User: The target is a TetR family transcriptional regulator from Burkholderiales.

Target sequence: MNSVIDRRQDILQHASSLLRTRGFNAFSHRDLAERTGVKSSSIHYHFPTKQDVGIALIQQYREDLAMTLQSLNNLPVSDRLACFVAPFVESAQSGNQWCLAGMLASDFNSLDELLRYEVRRFFDLAEHWLADQTLALQPELSPDDARVRAQSAMALLEGALLLARAQQDAQRMHNALTLFYALLGASPAKA

Starting binder: MDKRKKEEKKMQKELQELVKELVKAERSGGDPEEYKKVIEKFHEAKKELFKFRKKLRKEEEEEEE

The predicted pose of the binder on its target:
Amino acid sequence: MNSVIDRRQDILQHASSLLRTRGFNAFSHRDLAERTGVKSSSIHYHFPTKQDVGIALIQQYREDLAMTLQSLNNLPVSDRLACFVAPFVESAQSGNQWCLAGMLASDFNSLDELLRYEVRRFFDLAEHWLADQTLALQPELSPDDARVRAQSAMALLEGALLLARAQQDAQRMHNALTLFYALLGASPAKA
Amino acid sequence: MDKRKKEEKKMQKELQELVKELVKAERSGGDPEEYKKVIEKFHEAKKELFKFRKKLRKEEEEEEE
């Protein structure tokens, strides 16, 4: 259990919390050392730069999302969507964190090219998947229309969470979810 | 191999049942304590499934020449 992989994962867990709370520009290897209880040299061994931390975090998040969504392939779309939004609901309830990907996107000009690429890959995955769900619920839509709805739905989630945090009001996320589902076609009773 | 694939599907089904609980907790106005309990169970079930899939992938690689 005390392997190099276990130490690396422990560092990433604390880094995720710091990044989602403070932003990319406001944490350091020293902050990670304090949070984890290990020396800065040990943090630097695993992650030579803060960019490496960010890259590892967003890659892990994208991989986790992809595997999670694959595991739910045979569920109704509405249940898949509920699972997709769960991290946003969880974060809104905590009141102190934004989305990892949203935070990196907000600090985009501070990121190196590889980290910028990984942020784009995450949103590409999420939005492509949301477009597929949209087409499953609304097969009459063109692929372009579904893509625009997915992009808008993703932006709604990010914005709702950002403002839920800023306003200290988790109800904003719940209110936004009603519109999120409607935009994707998950509320057919209103048609 | 058949047994391993059946166990993977069983674990996936268990994860999917937790999604139903998550949906129920979300619809009930998002009671923070109930939602927190369900999401924690979901995270643990997901962790176990992904660990099992990683082990299965390694075993398949070892069976190749």

Model: Every structure and outcome here reflects a computer model's view of the interface, not a laboratory measurement.

User: How does Gln12Ser + Phe50Tyr + Arg53His look for binding?

Model: Poor; predicted binding deteriorates, and the candidate has no reliable placement. In the starting binder, Gln12 and Arg53 hydrogen-bond to target Ser71, and Phe50 rests on target Met67 and Thr68. Shorter side chains at 12 and 53 may not reach.

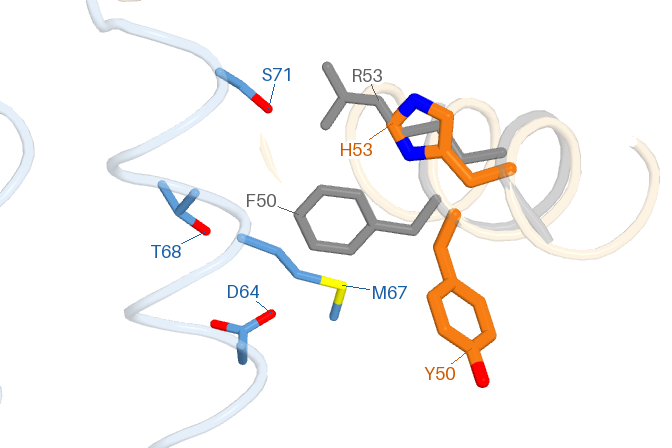
Phe50Tyr and Arg53His overlaid on the earlier pose near target Met67 and Ser71, with old side chains gray, new ones orange and target residues blue. The close-ups each come from a single predicted structure, whose polar contacts are dashed; some don't hold up in repeat predictions, and the text doesn't count them.

User: Is Val19Leu + Lys46Leu likely to make the binder stickier?

Model: No, likely less sticky, with no dependable pose. Binder Val19 nestles among target Leu72, Leu75, Asp79 and Cys83, where leucine may be too large. Leucine also cannot replace binder Lys46's salt bridge to target Asp64.

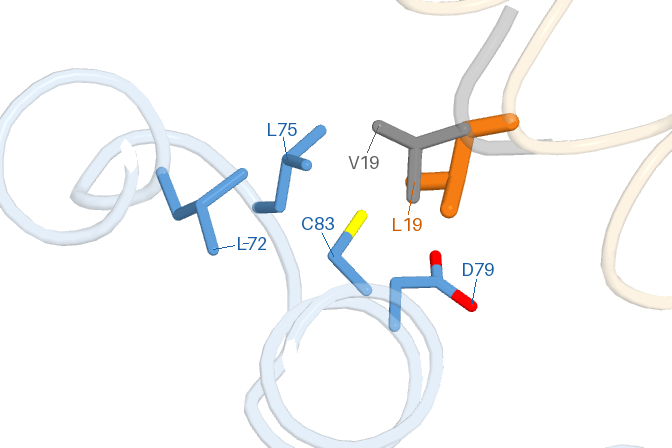
Val19Leu beside target Leu72, Leu75, Asp79 and Cys83.

User: What consequence does Gln16Phe + Ile39Phe + Phe50Trp have?

Model: Predicted binding weakens, and placement becomes uncertain. Phenylalanine cannot make binder Gln16's hydrogen bond to the target's Ser71 backbone. Added bulk may also crowd target Ala86 and Met67, which binder Ile39 and Phe50 respectively cover.

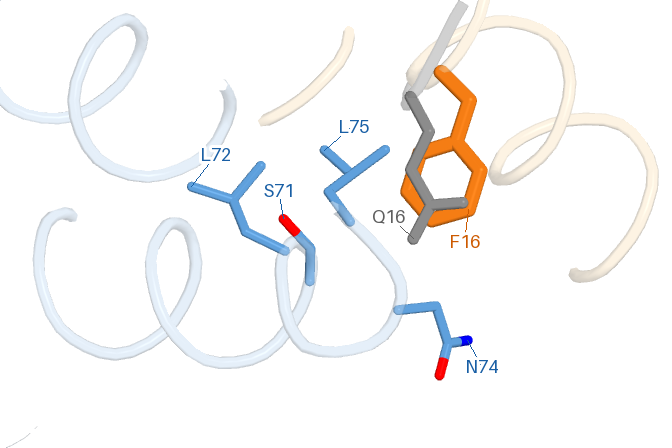
Gln16Phe near target Ser71 and Leu75.

User: I'm worried Gln12Arg + Leu15Ile + Leu49His might wreck binding. Should I be?

Model: Yes, binding is predicted to worsen, with no settled pose. All three binder positions lie by target Ser71, Gln12 hydrogen-bonding and the leucines only grazing it. These contacts don't identify a culprit.

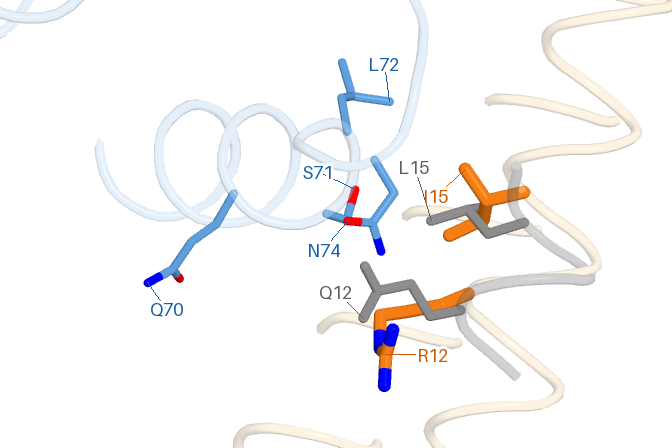
Gln12Arg and Leu15Ile near target Ser71.

User: True or false: Gln12Thr + Val19His + Leu22Phe + Leu49His would favor binding.

Model: False; it is predicted to disfavor binding and leaves the pose uncertain. Binder Val19's largely greasy niche may suit a bigger, polar histidine poorly, though the other edits could contribute. The starting binder remains the best design so far.

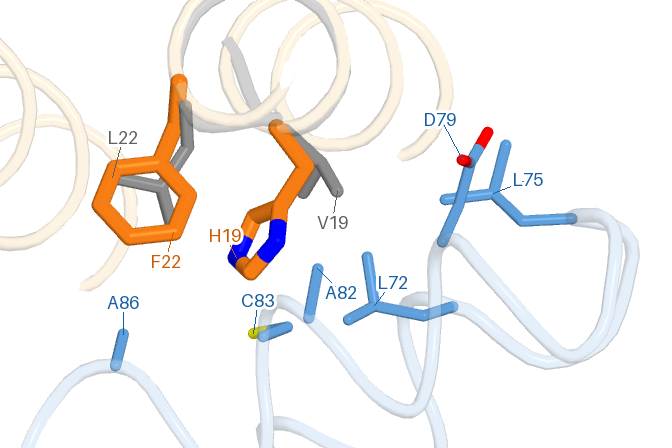
Val19His and Leu22Phe overlaid on the earlier pose near target Leu75 and Cys83.

User: How does Val23Gly + Glu59Gln look?

Model: Very promising: predicted binding improves greatly. Binder Val23 pressed on target Asp79, whereas glycine only brushes target Ala82, and binder Glu26 gains packing against target Leu177 and Tyr181. Removing the side chain may let the first helix settle better. Position 59 has no lasting target contact either way, but neither edit is tested alone. This becomes the best design so far.

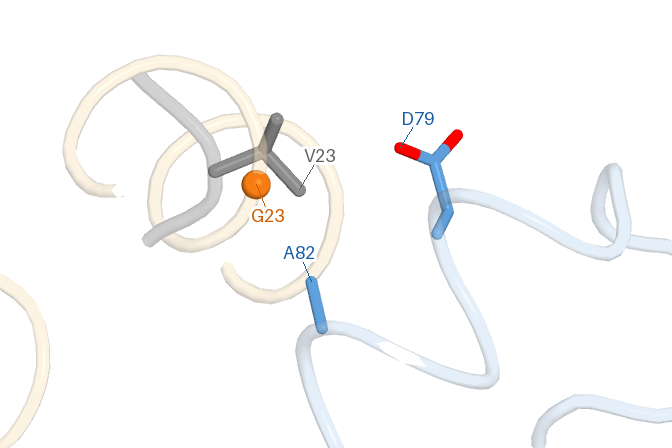
Val23Gly beside target Asp79 and Ala82.

User: Is Lys20Asn + Leu22Phe + Gly29Glu + Tyr35Trp likely to make it stickier?

Model: No, likely far less sticky. Binder Phe22 spreads across target Ala82, Val85, Ala86, Val89 and Leu177, where leucine only skimmed Ala86. Binder Trp35 keeps target Val89 and adds His174, while positions 20 and 29 lose faint contacts. However, the pose changes, so the larger rings may be displacing the binder.

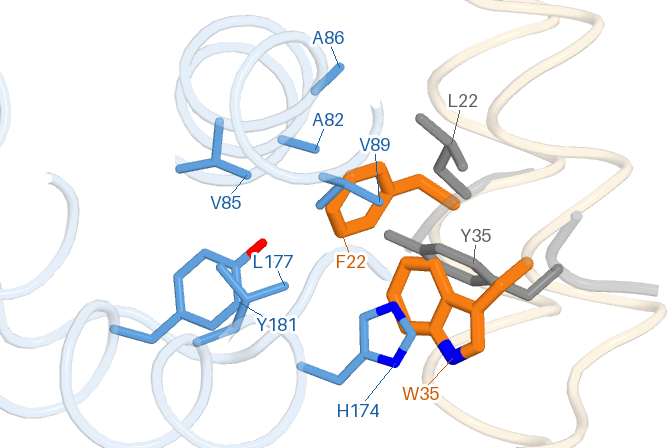
Leu22Phe and Tyr35Trp near target Val89 and His174, with the old binder overlaid on the new pose.

User: What consequence does Val19Trp + Pro32Leu + Phe42Gln + Lys46Asn have?

Model: Predicted binding becomes much weaker, without a trustworthy pose. Tryptophan probably overfills binder Val19's niche, glutamine removes binder Phe42's ring from target Cys83, and asparagine cannot form a salt bridge with target Asp64.

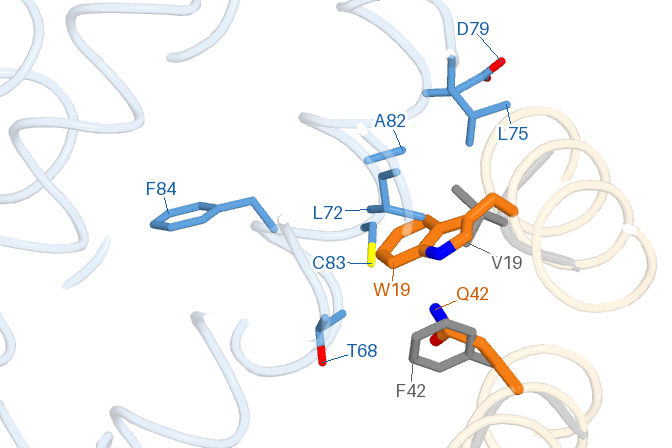
Val19Trp and Phe42Gln overlaid on the earlier pose near target Leu72 and Cys83.

User: Should I worry about Pro32Leu + Phe50Leu?

Model: Yes, binding is predicted to worsen sharply, and the binder cannot be placed reliably. Its Phe50 lay against target Met67, while its Pro32 merely grazed target Gln93. Proline may help start the second helix, but these contacts don't explain the drop.

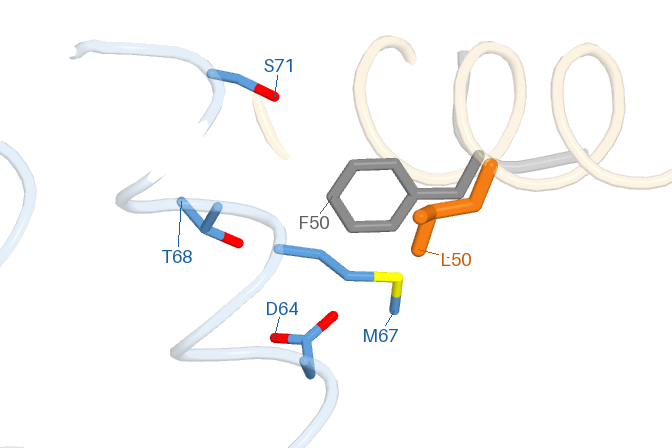
Phe50Leu overlaid on the earlier pose near target Met67.

User: True or false: Glu26Ile + Tyr35His + Lys46Arg would improve on the best design so far.

Model: False; predicted binding falls steeply, with no clear pose. Isoleucine cannot make binder Glu26's hydrogen bond to target Tyr181, and histidine offers target Val89 less greasy surface than tyrosine. Arginine retains the positive charge that paired with target Asp64.

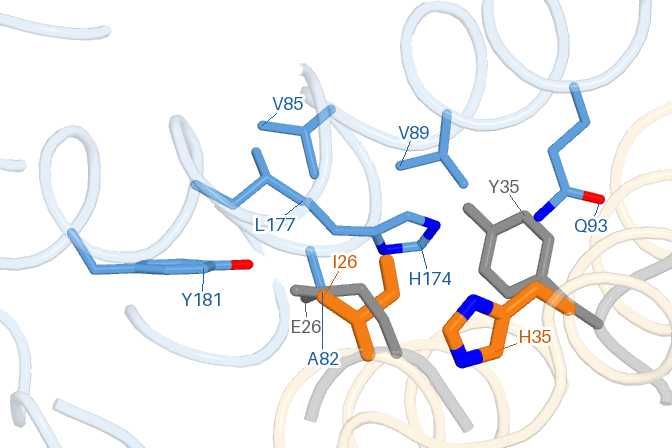
Glu26Ile and Tyr35His near target Tyr181 and Val89.

User: How does Gln16Met + Leu49Val look?

Model: Very poor; predicted binding deteriorates badly and the pose is unresolved. Methionine gives up binder Gln16's hydrogen bonds to target Ser71 and Asn74. Binder Leu49 hardly reached the target, though valine is less favorable in a helix.

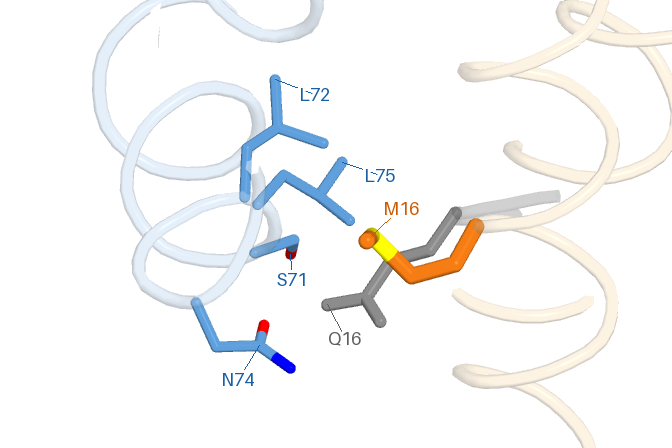
Gln16Met overlaid on the earlier pose near target Ser71 and Asn74.

User: Is Glu26Lys + Ile39Phe likely to make it stickier?

Model: No, likely much less sticky, with no convincing placement. Lysine reverses the binder's charge beside target Tyr181, and phenylalanine may be too bulky where binder Ile39 met target Ala86 and Glu90.

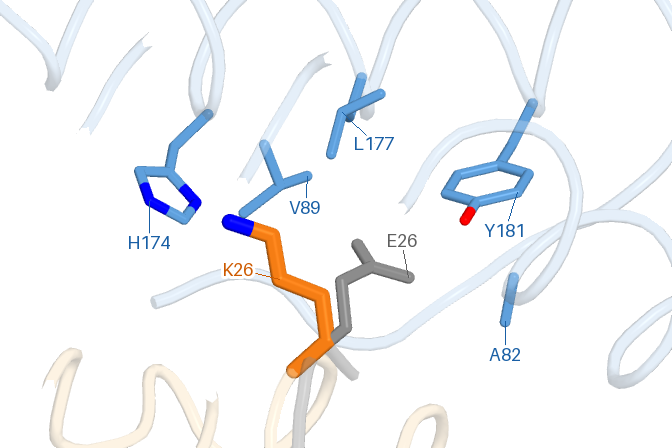
Glu26Lys overlaid on the earlier pose near target Leu177 and Tyr181.

User: What consequence does Gln12Leu + Val19Ala + Ser28Glu + Ile39Val have?

Model: Predicted binding becomes stronger. Binder Leu12 trades a hydrogen bond for packing against target Ser71, Ala19 only lightly touches its niche, and Val39 keeps target Ala86 but releases Glu90. Binder position 28 stays clear of the target.

The smaller side chains may allow a snugger fit: binder Leu22 now settles against target Ala82 and Ala86, and binder Phe42 reaches target Thr68, although binder Glu26 leaves target Leu177. All four edits carry forward.

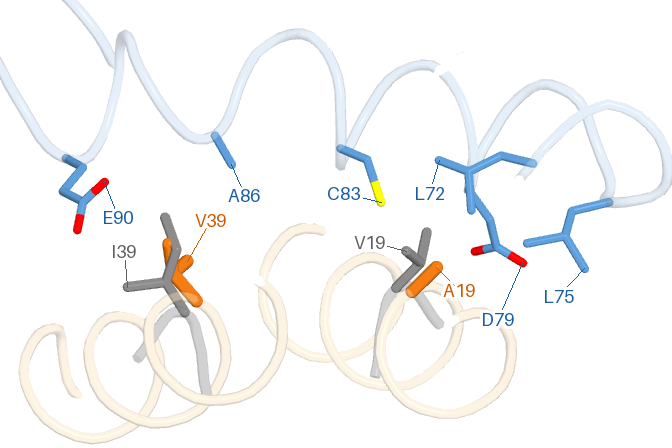
Val19Ala and Ile39Val near target Leu75, Cys83 and Ala86.

User: Might Leu22Phe + Glu26Trp + Arg27His + Val39Ala wreck binding?

Model: Yes, binding is predicted to worsen greatly, leaving no credible pose. Rings at binder positions 22 and 26 may crowd target Ala82. Histidine probably forfeits binder Arg27's salt bridge to target Asp79, and alanine offers target Ala86 less surface.

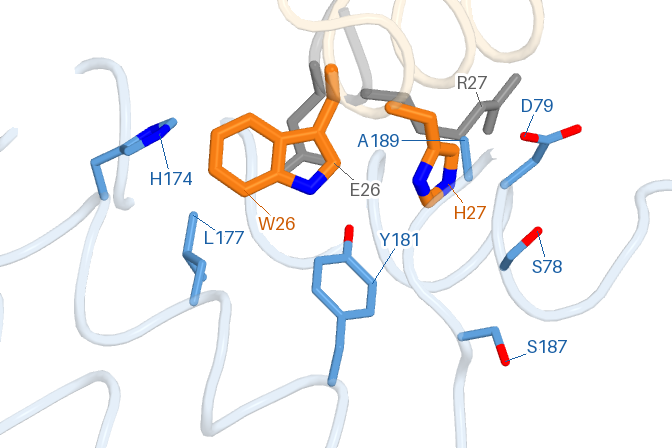
Glu26Trp and Arg27His near target Tyr181 and Asp79.

User: True or false: Glu26Asp + Lys36Tyr + His43Leu would favor binding.

Model: True, as predicted. Binder Asp26 keeps the hydrogen bond to target Tyr181. Where binder Lys36 had no stable contact, tyrosine lies against target Val89 and hydrogen-bonds to target Gln93 and His174. Binder Leu43 exchanges histidine's hydrogen bond to target Glu90 for packing across Ala86, Pro87 and Glu90.

Binder Leu49 and Phe50 also gain contacts, while its Gln16, Leu22 and Phe42 lose some. Broader coverage by the second helix plausibly explains the improvement. This becomes the best design so far.

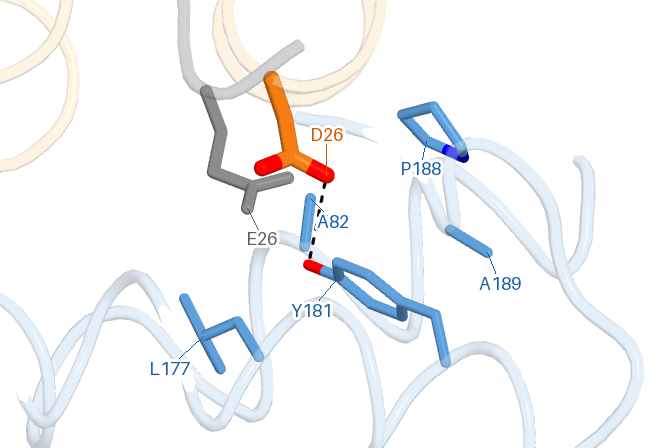
Glu26Asp near target Ala82 and Tyr181.

User: How does Asp26Thr + Phe50Leu look?

Model: Unremarkable, with predicted binding about unchanged. Binder Thr26 touches target Tyr181 and Pro188 without the hydrogen bond. Binder Leu50 keeps target Asp64 and Met67 but loses Gln60 and Glu63. The binder's Lys54 takes over the Asp64 salt bridge from Lys46, perhaps compensating. Neither edit is kept.

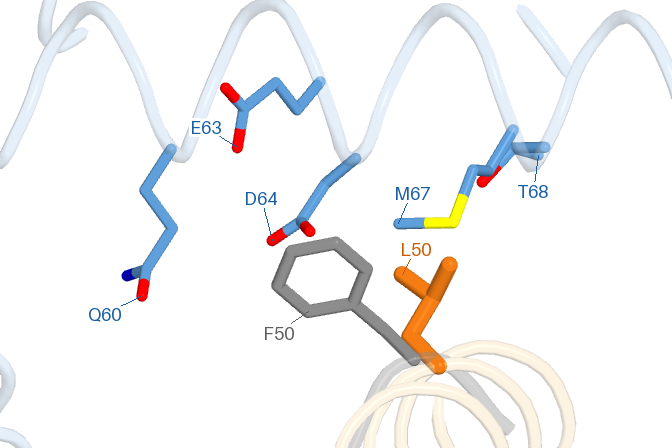
Phe50Leu near target Asp64 and Met67.

User: Is Lys20Arg + Lys46Arg + Phe50Leu likely to make it stickier?

Model: No, likely about the same. Binder Arg20 touches target Leu75 as lysine did. Binder Arg46 keeps target Thr68, but the Asp64 salt bridge again passes to binder Lys54, and Leu50 again covers less. Leucine at 50 and arginine at 46 thus seem tolerable here, despite appearing in earlier weaker candidates. The best design so far stays.

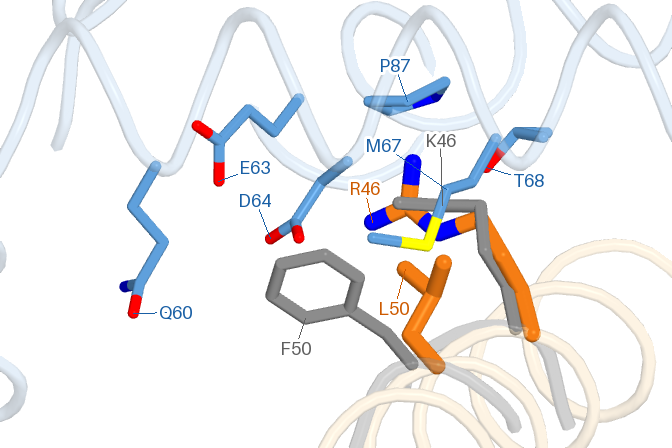
Phe50Leu and Lys46Arg near target Asp64, Met67 and Thr68.

User: What consequence does Leu15Ala + Lys24Arg + Arg27His + Val39Ala have?

Model: Predicted binding becomes much weaker. Binder Arg27 hydrogen-bonded to target Ser78 and paired with Asp79; histidine merely leans on Ser78. Binder Ala39 scarcely reaches target Ala86, Ala15 loses a faint contact, and position 24 still grazes target Asp79. Binder Gln16 gains a hydrogen bond to target Asn74, apparently too little to offset the losses.

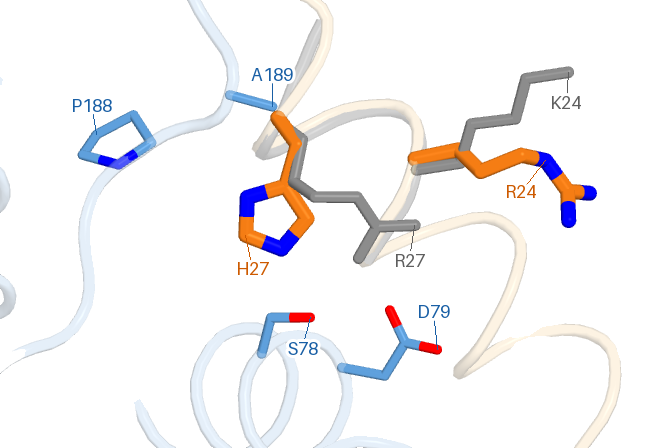
Arg27His and Lys24Arg near target Ser78 and Asp79.

User: Which design is best overall, and what does this target want?

Model: The candidate that added Glu26Asp + Lys36Tyr + His43Leu is best, with a confidently modelled interface and far better predicted binding than the start.

Final binder: MDKRKKEEKKMLKELQELAKELGKADREGGDPEEYYKVVEKFLEAKKELFKFRKKLRKQEEEEEE

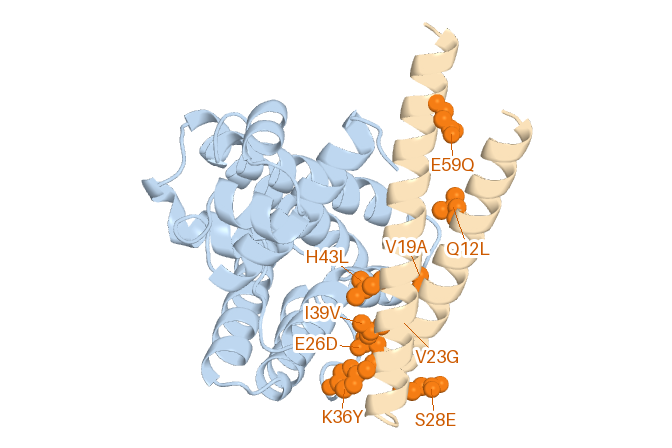
The final complex, with the target pale blue, the binder pale orange and side chains that differ from the start as orange spheres.

Edits always came in groups, so individual preferences are inferences. On the binder's first helix, the predictions favor small residues at 19 and 23, near target Asp79, and leucine at 22 against target Ala82 and Cys83. They favor Gln16 bonding to the target's Ser71 backbone and Arg27 pairing with target Asp79. A carboxylate at 26 suits target Tyr181, though threonine is tolerated.

On the second helix, they favor tyrosines at 35 and 36 by target Val89, valine at 39 and leucine at 43 over target Ala86, and phenylalanine at 42 on target Cys83. Phenylalanine or leucine at 50 covers target Met67, with a lysine at 46 or 54 meeting target Asp64.

The predictions argue against enlarging binder positions 19, 22 or 39, shrinking 39 to alanine, or giving up the polar contacts of Gln16 and Arg27.